Side-chain swaps in a minibinder against an IclR-type helix-turn-helix protein

The target is an HTH iclR-type domain-containing protein from Alphaproteobacteria, possibly a single domain of it: MRDILRSVLLSTARSGRTLTYAELAKQLALQPPHTIHRAGLLLEDLMRDQEAKAEPQLASFVVSRARAGLPTPGFFMLMRELGLYDGPDMGTEARELVEDERARCAQWI

The starting binder has 83 residues: SEVAERLRREILARLQELHEVIAREDPELAESMGQVIRQFQAGAPLKDVMRALARVYAGARSKEIRRAIRIILYLIEDLMAEQ

Structure prediction before any mutation:
Amino acid sequence: MRDILRSVLLSTARSGRTLTYAELAKQLALQPPHTIHRAGLLLEDLMRDQEAKAEPQLASFVVSRARAGLPTPGFFMLMRELGLYDGPDMGTEARELVEDERARCAQWI
Amino acid sequence: SEVAERLRREILARLQELHEVIAREDPELAESMGQVIRQFQAGAPLKDVMRALARVYAGARSKEIRRAIRIILYLIEDLMAEQ
């Protein structure tokens, strides 16, 4: 499952677009119920793996439909827990974090 | 919808369970969690429920409590997708 998740997010990053959590769950072929919850747990596993390898965060390409192009608060919560960010989950600083991380991914791939 | 009703019941059950865990460790944080539960039961906009949960997260010292909050936030995303 992790390899499929990486592949989907690498493809998304190369296209210059983003995915919602619902779209990600669909591309992972997750079966109801709670598909976004399960996708979120897979994303957190990937985030920890990428942090351990000093890789940029592909999860920055997954966004909440309710947050105007930003990831859920859970993304920022885990980024802070991993020591990669110490700011808020909305506003200018949050958008800059996400844009910078997406740019790091583009350089890295 | 039937899926949305099941998601609401699942989310409420997890909120209530987490509330009990928090109350044993941090009664003041439990007050904030109680307010989240009341907002959710009253049908407050889900964005407001998420914001209130993020505030509880900021006060939580336990990794277990913080992980439980992240799971609930993902379930709220599931609920929003059903609406």

The binder meets the target mainly through helix 4, with support from helices 1 and 3. At one end of the site, binder Asp78 hydrogen-bonds to the backbone of target Thr35, Ile36 and His37. In the middle, binder Tyr74 lies against target His37, Gly40 and Glu44, and binder Glu77 hydrogen-bonds to target Ser64. Farther along, target Pro73 and Met77 offer a nonpolar surface, while target Glu81 pairs with binder Arg66 and Arg70. None of these binders has been made or assayed; structures and outcomes alike are computed.

R14K versus the starting design: equivalent in predicted binding. In helix 1, binder Arg14 only grazes target His37, and the lysine finds no lasting partner. Binder Leu7 also loses touch with target His34, at no evident cost. The starting design remains the current lead.

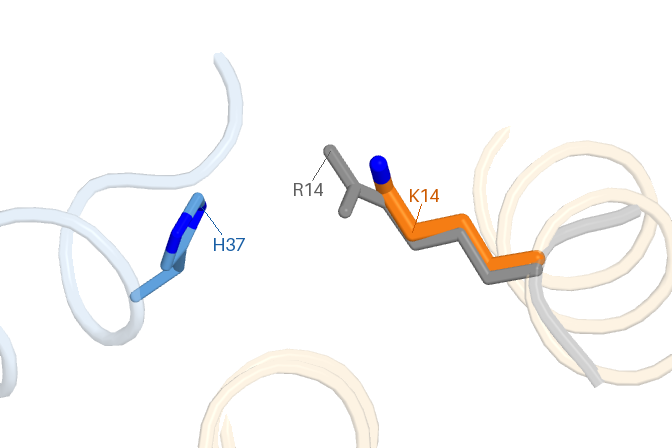
R14K near target His37, with the old side chain in gray, the new one in orange and target residues in blue. Dashes in these pictures mark polar contacts in a single prediction; only those that persist from model to model count as bonds in the text.

Binding-wise, the K47L variant is predicted to be improved. Lys47, in binder helix 3, has no stable contact, while the leucine brushes target Ala66 and Arg67. Target Thr72 also gains packing from binder Tyr74 and a hydrogen bond from binder Glu77. Removing a positive charge near target Arg67 may matter as much as the leucine's light touch. K47L joins the current lead.

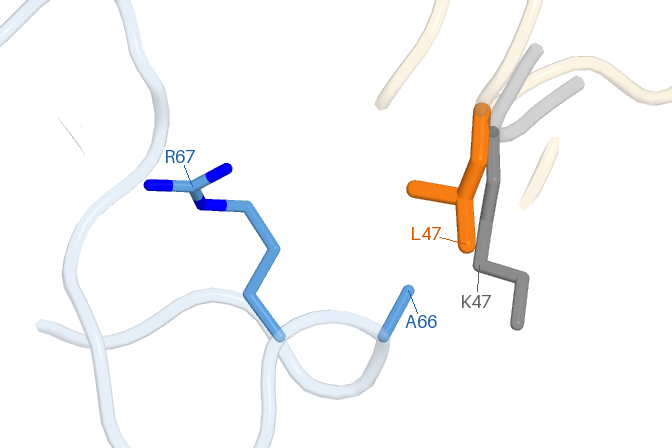
K47L with target Ala66 and Arg67.

Next is M50E, and the result is modelled as a tighter binder than the current lead. Both side chains reach from helix 3 onto target Pro73, and the newly gained contacts with target Thr72 disappear, so the contacts do not explain the gain. Attraction to nearby target Arg67 is one possibility. M50E is carried forward.

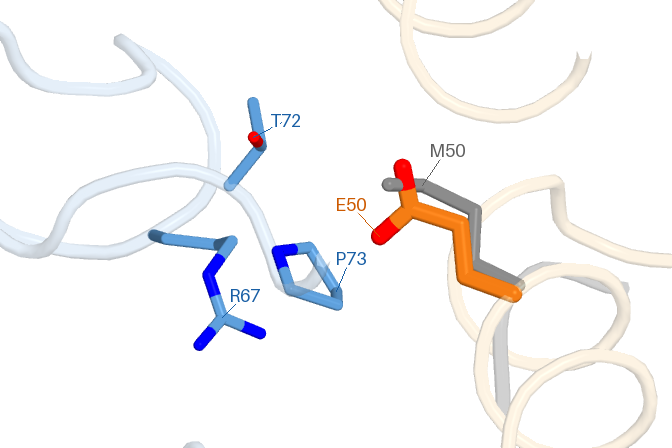
M50E with target Arg67, Thr72 and Pro73.

Following A54V, the target is expected to be bound about as well as by the current lead. Ala54 in binder helix 3 skims target Met77 and Asp89, whereas valine rests on target Pro73 and Met77. Binder Arg51 gains a salt bridge to target Asp89 but approaches the like-charged target Arg67, and binder Arg66 loses its bridge to target Glu81. These changes may cancel, and the swap is dropped.

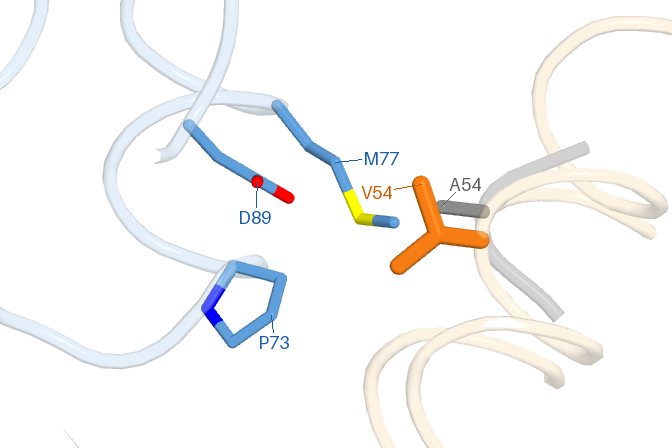
A54V with target Pro73, Met77 and Asp89.

With D78L in place, the binder roughly matches the current lead in predicted binding. The helix 4 aspartate's hydrogen bonds to the target backbone give way to leucine packing against target Tyr21, Ala22 and Ile36. Nonpolar contact apparently compensates for the lost polar anchor. The binder keeps Asp78.

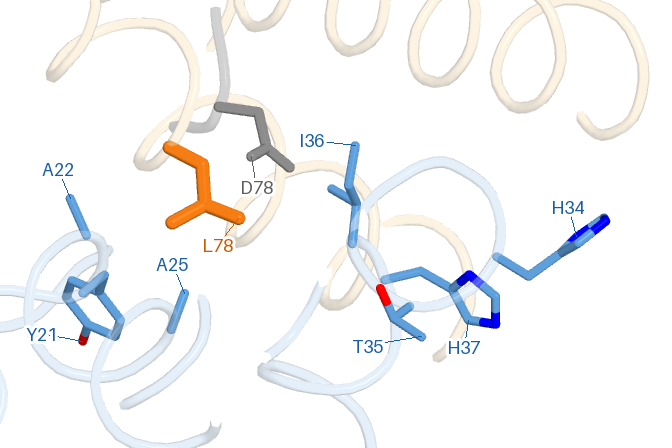
D78L with target Tyr21, Ala22 and His34 through His37.

R66F versus the current lead: weaker, by prediction. Arg66 in binder helix 4 forms a salt bridge with target Glu81, which phenylalanine hardly reaches. Binder Tyr57 also loses its hydrogen bond to that glutamate. Depriving the carboxylate of polar partners is the likely cost, and the arginine stays.

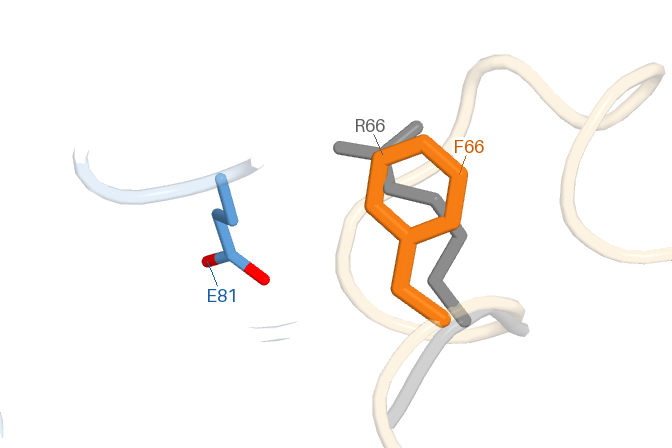
R66F with target Glu81.

In computed binding, the Y57D variant is essentially unchanged. Both helix 3 residues touch target Met77, but aspartate trades the tyrosine's hydrogen bond to target Glu81 for a salt bridge to target Arg80. Binder Arg66 meanwhile loses its own bridge, perhaps offsetting the new one. The swap is not kept.

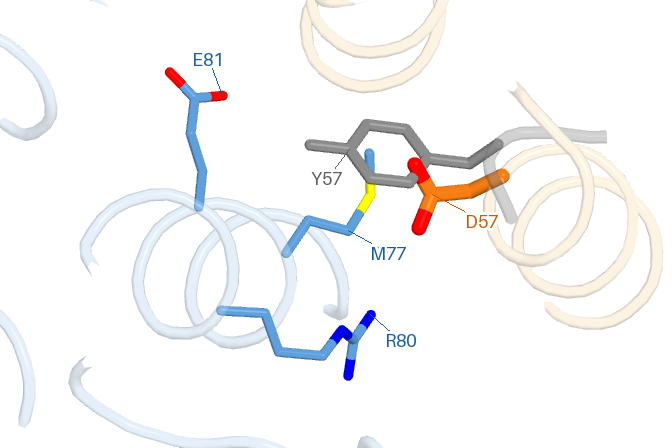
Y57D with target Met77, Arg80 and Glu81.

The swap under evaluation is E50Y, and it gives a far looser predicted binder than the current lead. Tyrosine still sits on target Pro73, but packing is lost between binder Leu7, Arg66 and Glu77 and target His34, Glu81 and Ser64, respectively. The bulky ring may shift the binder, or the missing charge may matter. Binder Glu50 stays.

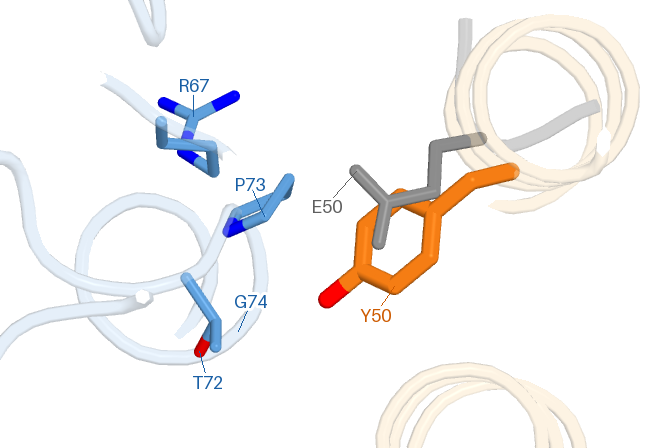
E50Y with target Arg67, Thr72, Pro73 and Gly74.

Following Y74R, the target is predicted to be bound worse than by the current lead. This helix 4 arginine keeps the tyrosine's contact with target His37 and Gly40, hydrogen-bonds to the histidine, and turns the hydrogen bond to target Glu44 into a salt bridge. Yet binder Glu50, Ile71 and Glu77 each lose some packing. The ring may seat the interface better than added polar bonds can, and it is retained.

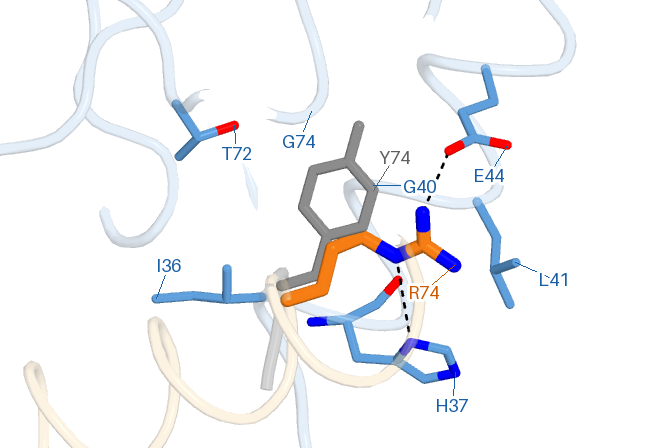
Y74R with target His37, Gly40, Glu44 and their neighbours.

With E50L in place, the binder falls far short of the current lead in modelled affinity. Unlike glutamate, leucine fails to hold contact with target Pro73. Methionine and tyrosine both reach that proline and still trail glutamate, which suggests that negative charge counts for more here than packing. The swap is discarded.

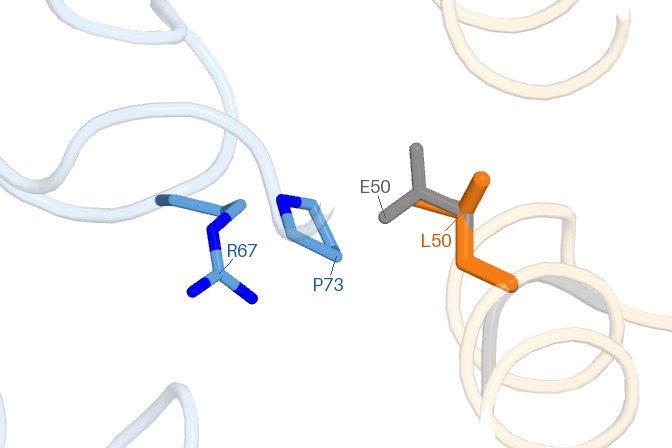
E50L with target Arg67 and Pro73.

I71Q versus the current lead: stronger predicted binding. Ile71 in binder helix 4 touches target His37 and Leu41, while glutamine touches only the leucine. Binder Leu73 gains contact with target Pro73, and binder Tyr74 leaves target Glu44 for target Tyr21 and Thr72. Replacing a rigid, branched side chain with a flexible polar one may let the helix settle better. I71Q joins the current lead.

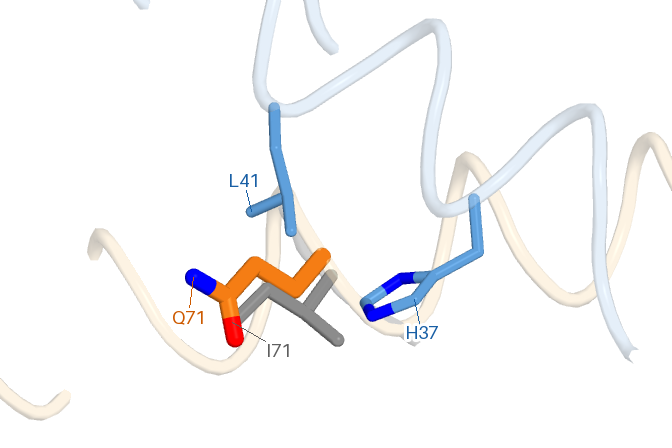
I71Q with target His37 and Leu41.

Binding-wise, the L73A variant is computed to be about unchanged. Leu73 in binder helix 4 covers target Pro73 and Met77, while alanine merely grazes target Gly74. Compensation may come from binder Ile69 reaching target Met77 and binder Glu50 forming a salt bridge with target Arg67. The leucine stays.

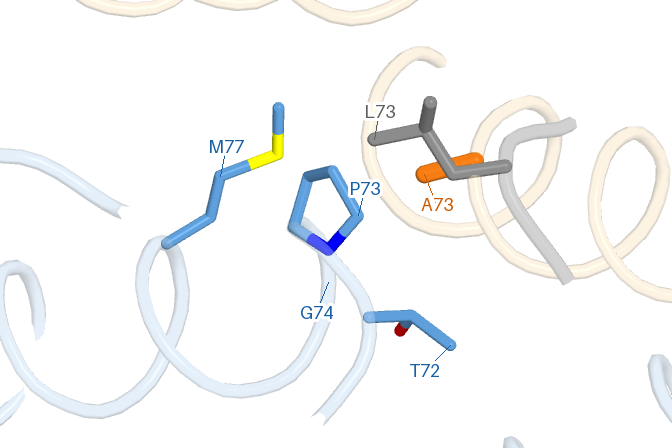
L73A with target Thr72, Pro73, Gly74 and Met77.

Next is E77M, and the result is predicted to bind more loosely than the current lead. Methionine preserves this helix 4 position's packing against target Tyr21, Ile36 and Thr72, but loses target Ser64 and the hydrogen bond to it. That bond probably matters, although binder Arg66, Arg70 and Leu73 also shed some packing. The glutamate is retained.

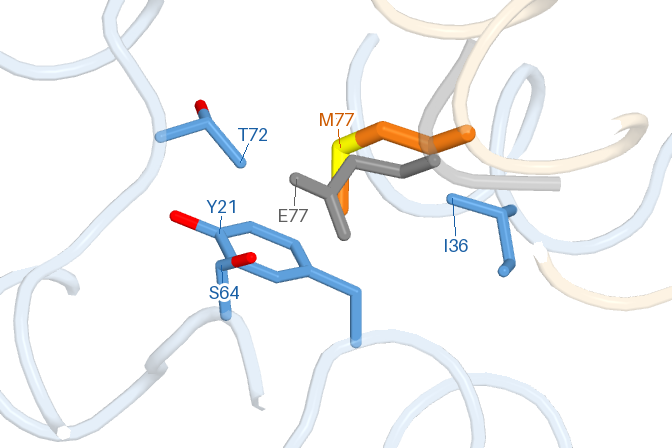
E77M with target Tyr21, Ile36, Ser64 and Thr72.

Following R67V, the target is expected to be held about as well as by the current lead. Binder Arg67, in helix 4, only skirts target Leu41, and valine makes no consistent contact. The position looks peripheral, and the swap is not adopted.

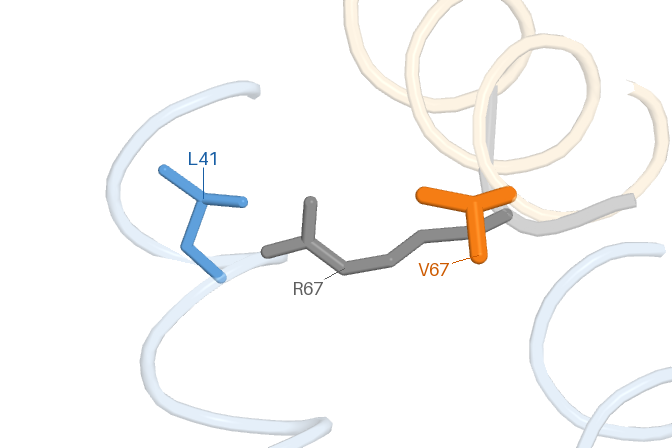
R67V with target Leu41.

With L73Y in place, the binder is about level with the current lead in predicted affinity. Tyrosine lies on target Pro73 and Met77 just as leucine does. Taken with the alanine variant, this suggests a position tolerant of size. The current lead stands.

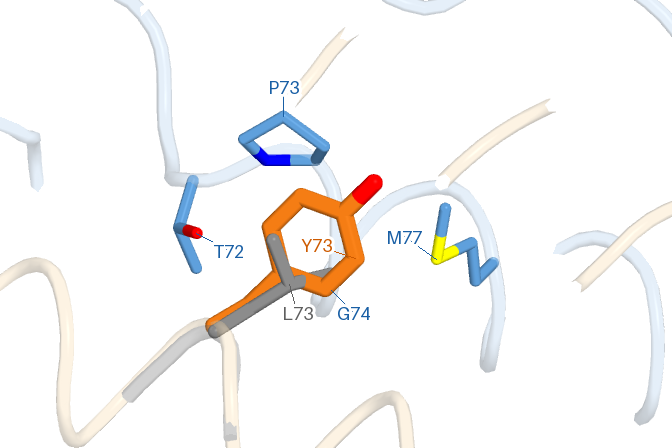
L73Y with target Thr72, Pro73, Gly74 and Met77.

Y74E versus the current lead: far weaker, by prediction. Glutamate keeps contact with target Gly40 and hydrogen-bonds to target His37, but gives up target Tyr21 and Thr72 and brings a negative charge close to target Glu44. Since arginine also fares worse here, losing the ring is probably part of the cost, with repulsion adding to it. The tyrosine stays.

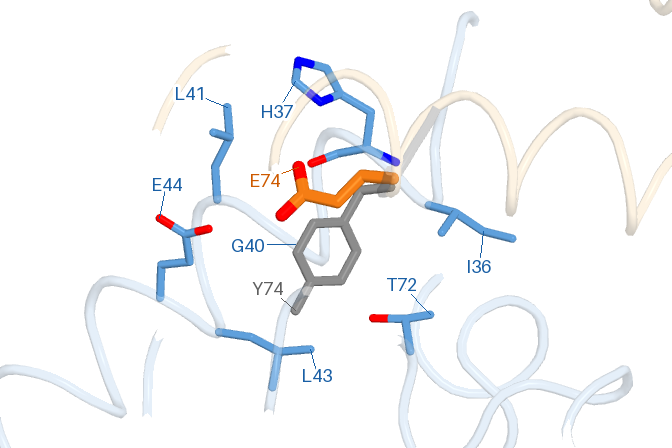
Y74E with target His37, Gly40, Glu44, Thr72 and their neighbours.

The best design overall carries K47L, M50E and I71Q, has a confidently modelled interface, and is predicted to bind far better than the start: SEVAERLRREILARLQELHEVIAREDPELAESMGQVIRQFQAGAPLLDVERALARVYAGARSKEIRRAIRQILYLIEDLMAEQ

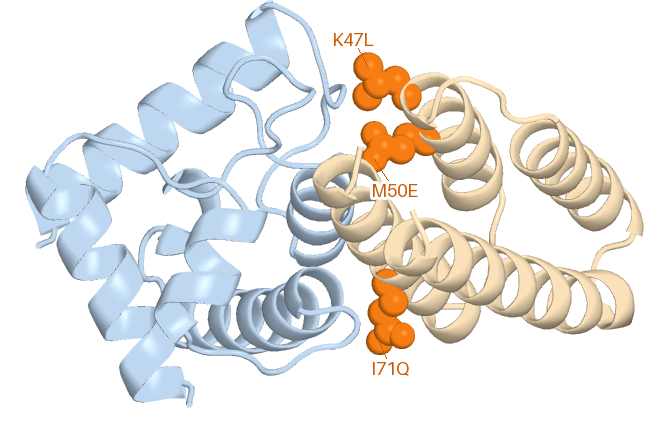
The final complex, with the target in pale blue, the binder in pale orange and the side chains that differ from the start as orange spheres.

The predictions favor an interface carried by binder helix 4: an aromatic Tyr74 against target Tyr21, Gly40 and Thr72, a hydrogen-bonding Glu77 at target Ser64, and a positive Arg66 at target Glu81. Binder Arg70 bridges target Glu44 and Glu81, though no variant tests it, and glutamine is preferred to isoleucine at binder position 71. On helix 3, near target Arg67, the predictions favor leucine over lysine at position 47 and glutamate at position 50.

Binder position 73 accepts small or large side chains, and position 78 accepts either aspartate's hydrogen bonds or leucine's packing. The swaps to avoid, by these predictions, put hydrophobic residues at binder positions 50, 66 or 77, or replace the ring at position 74 with a charge, especially a negative one.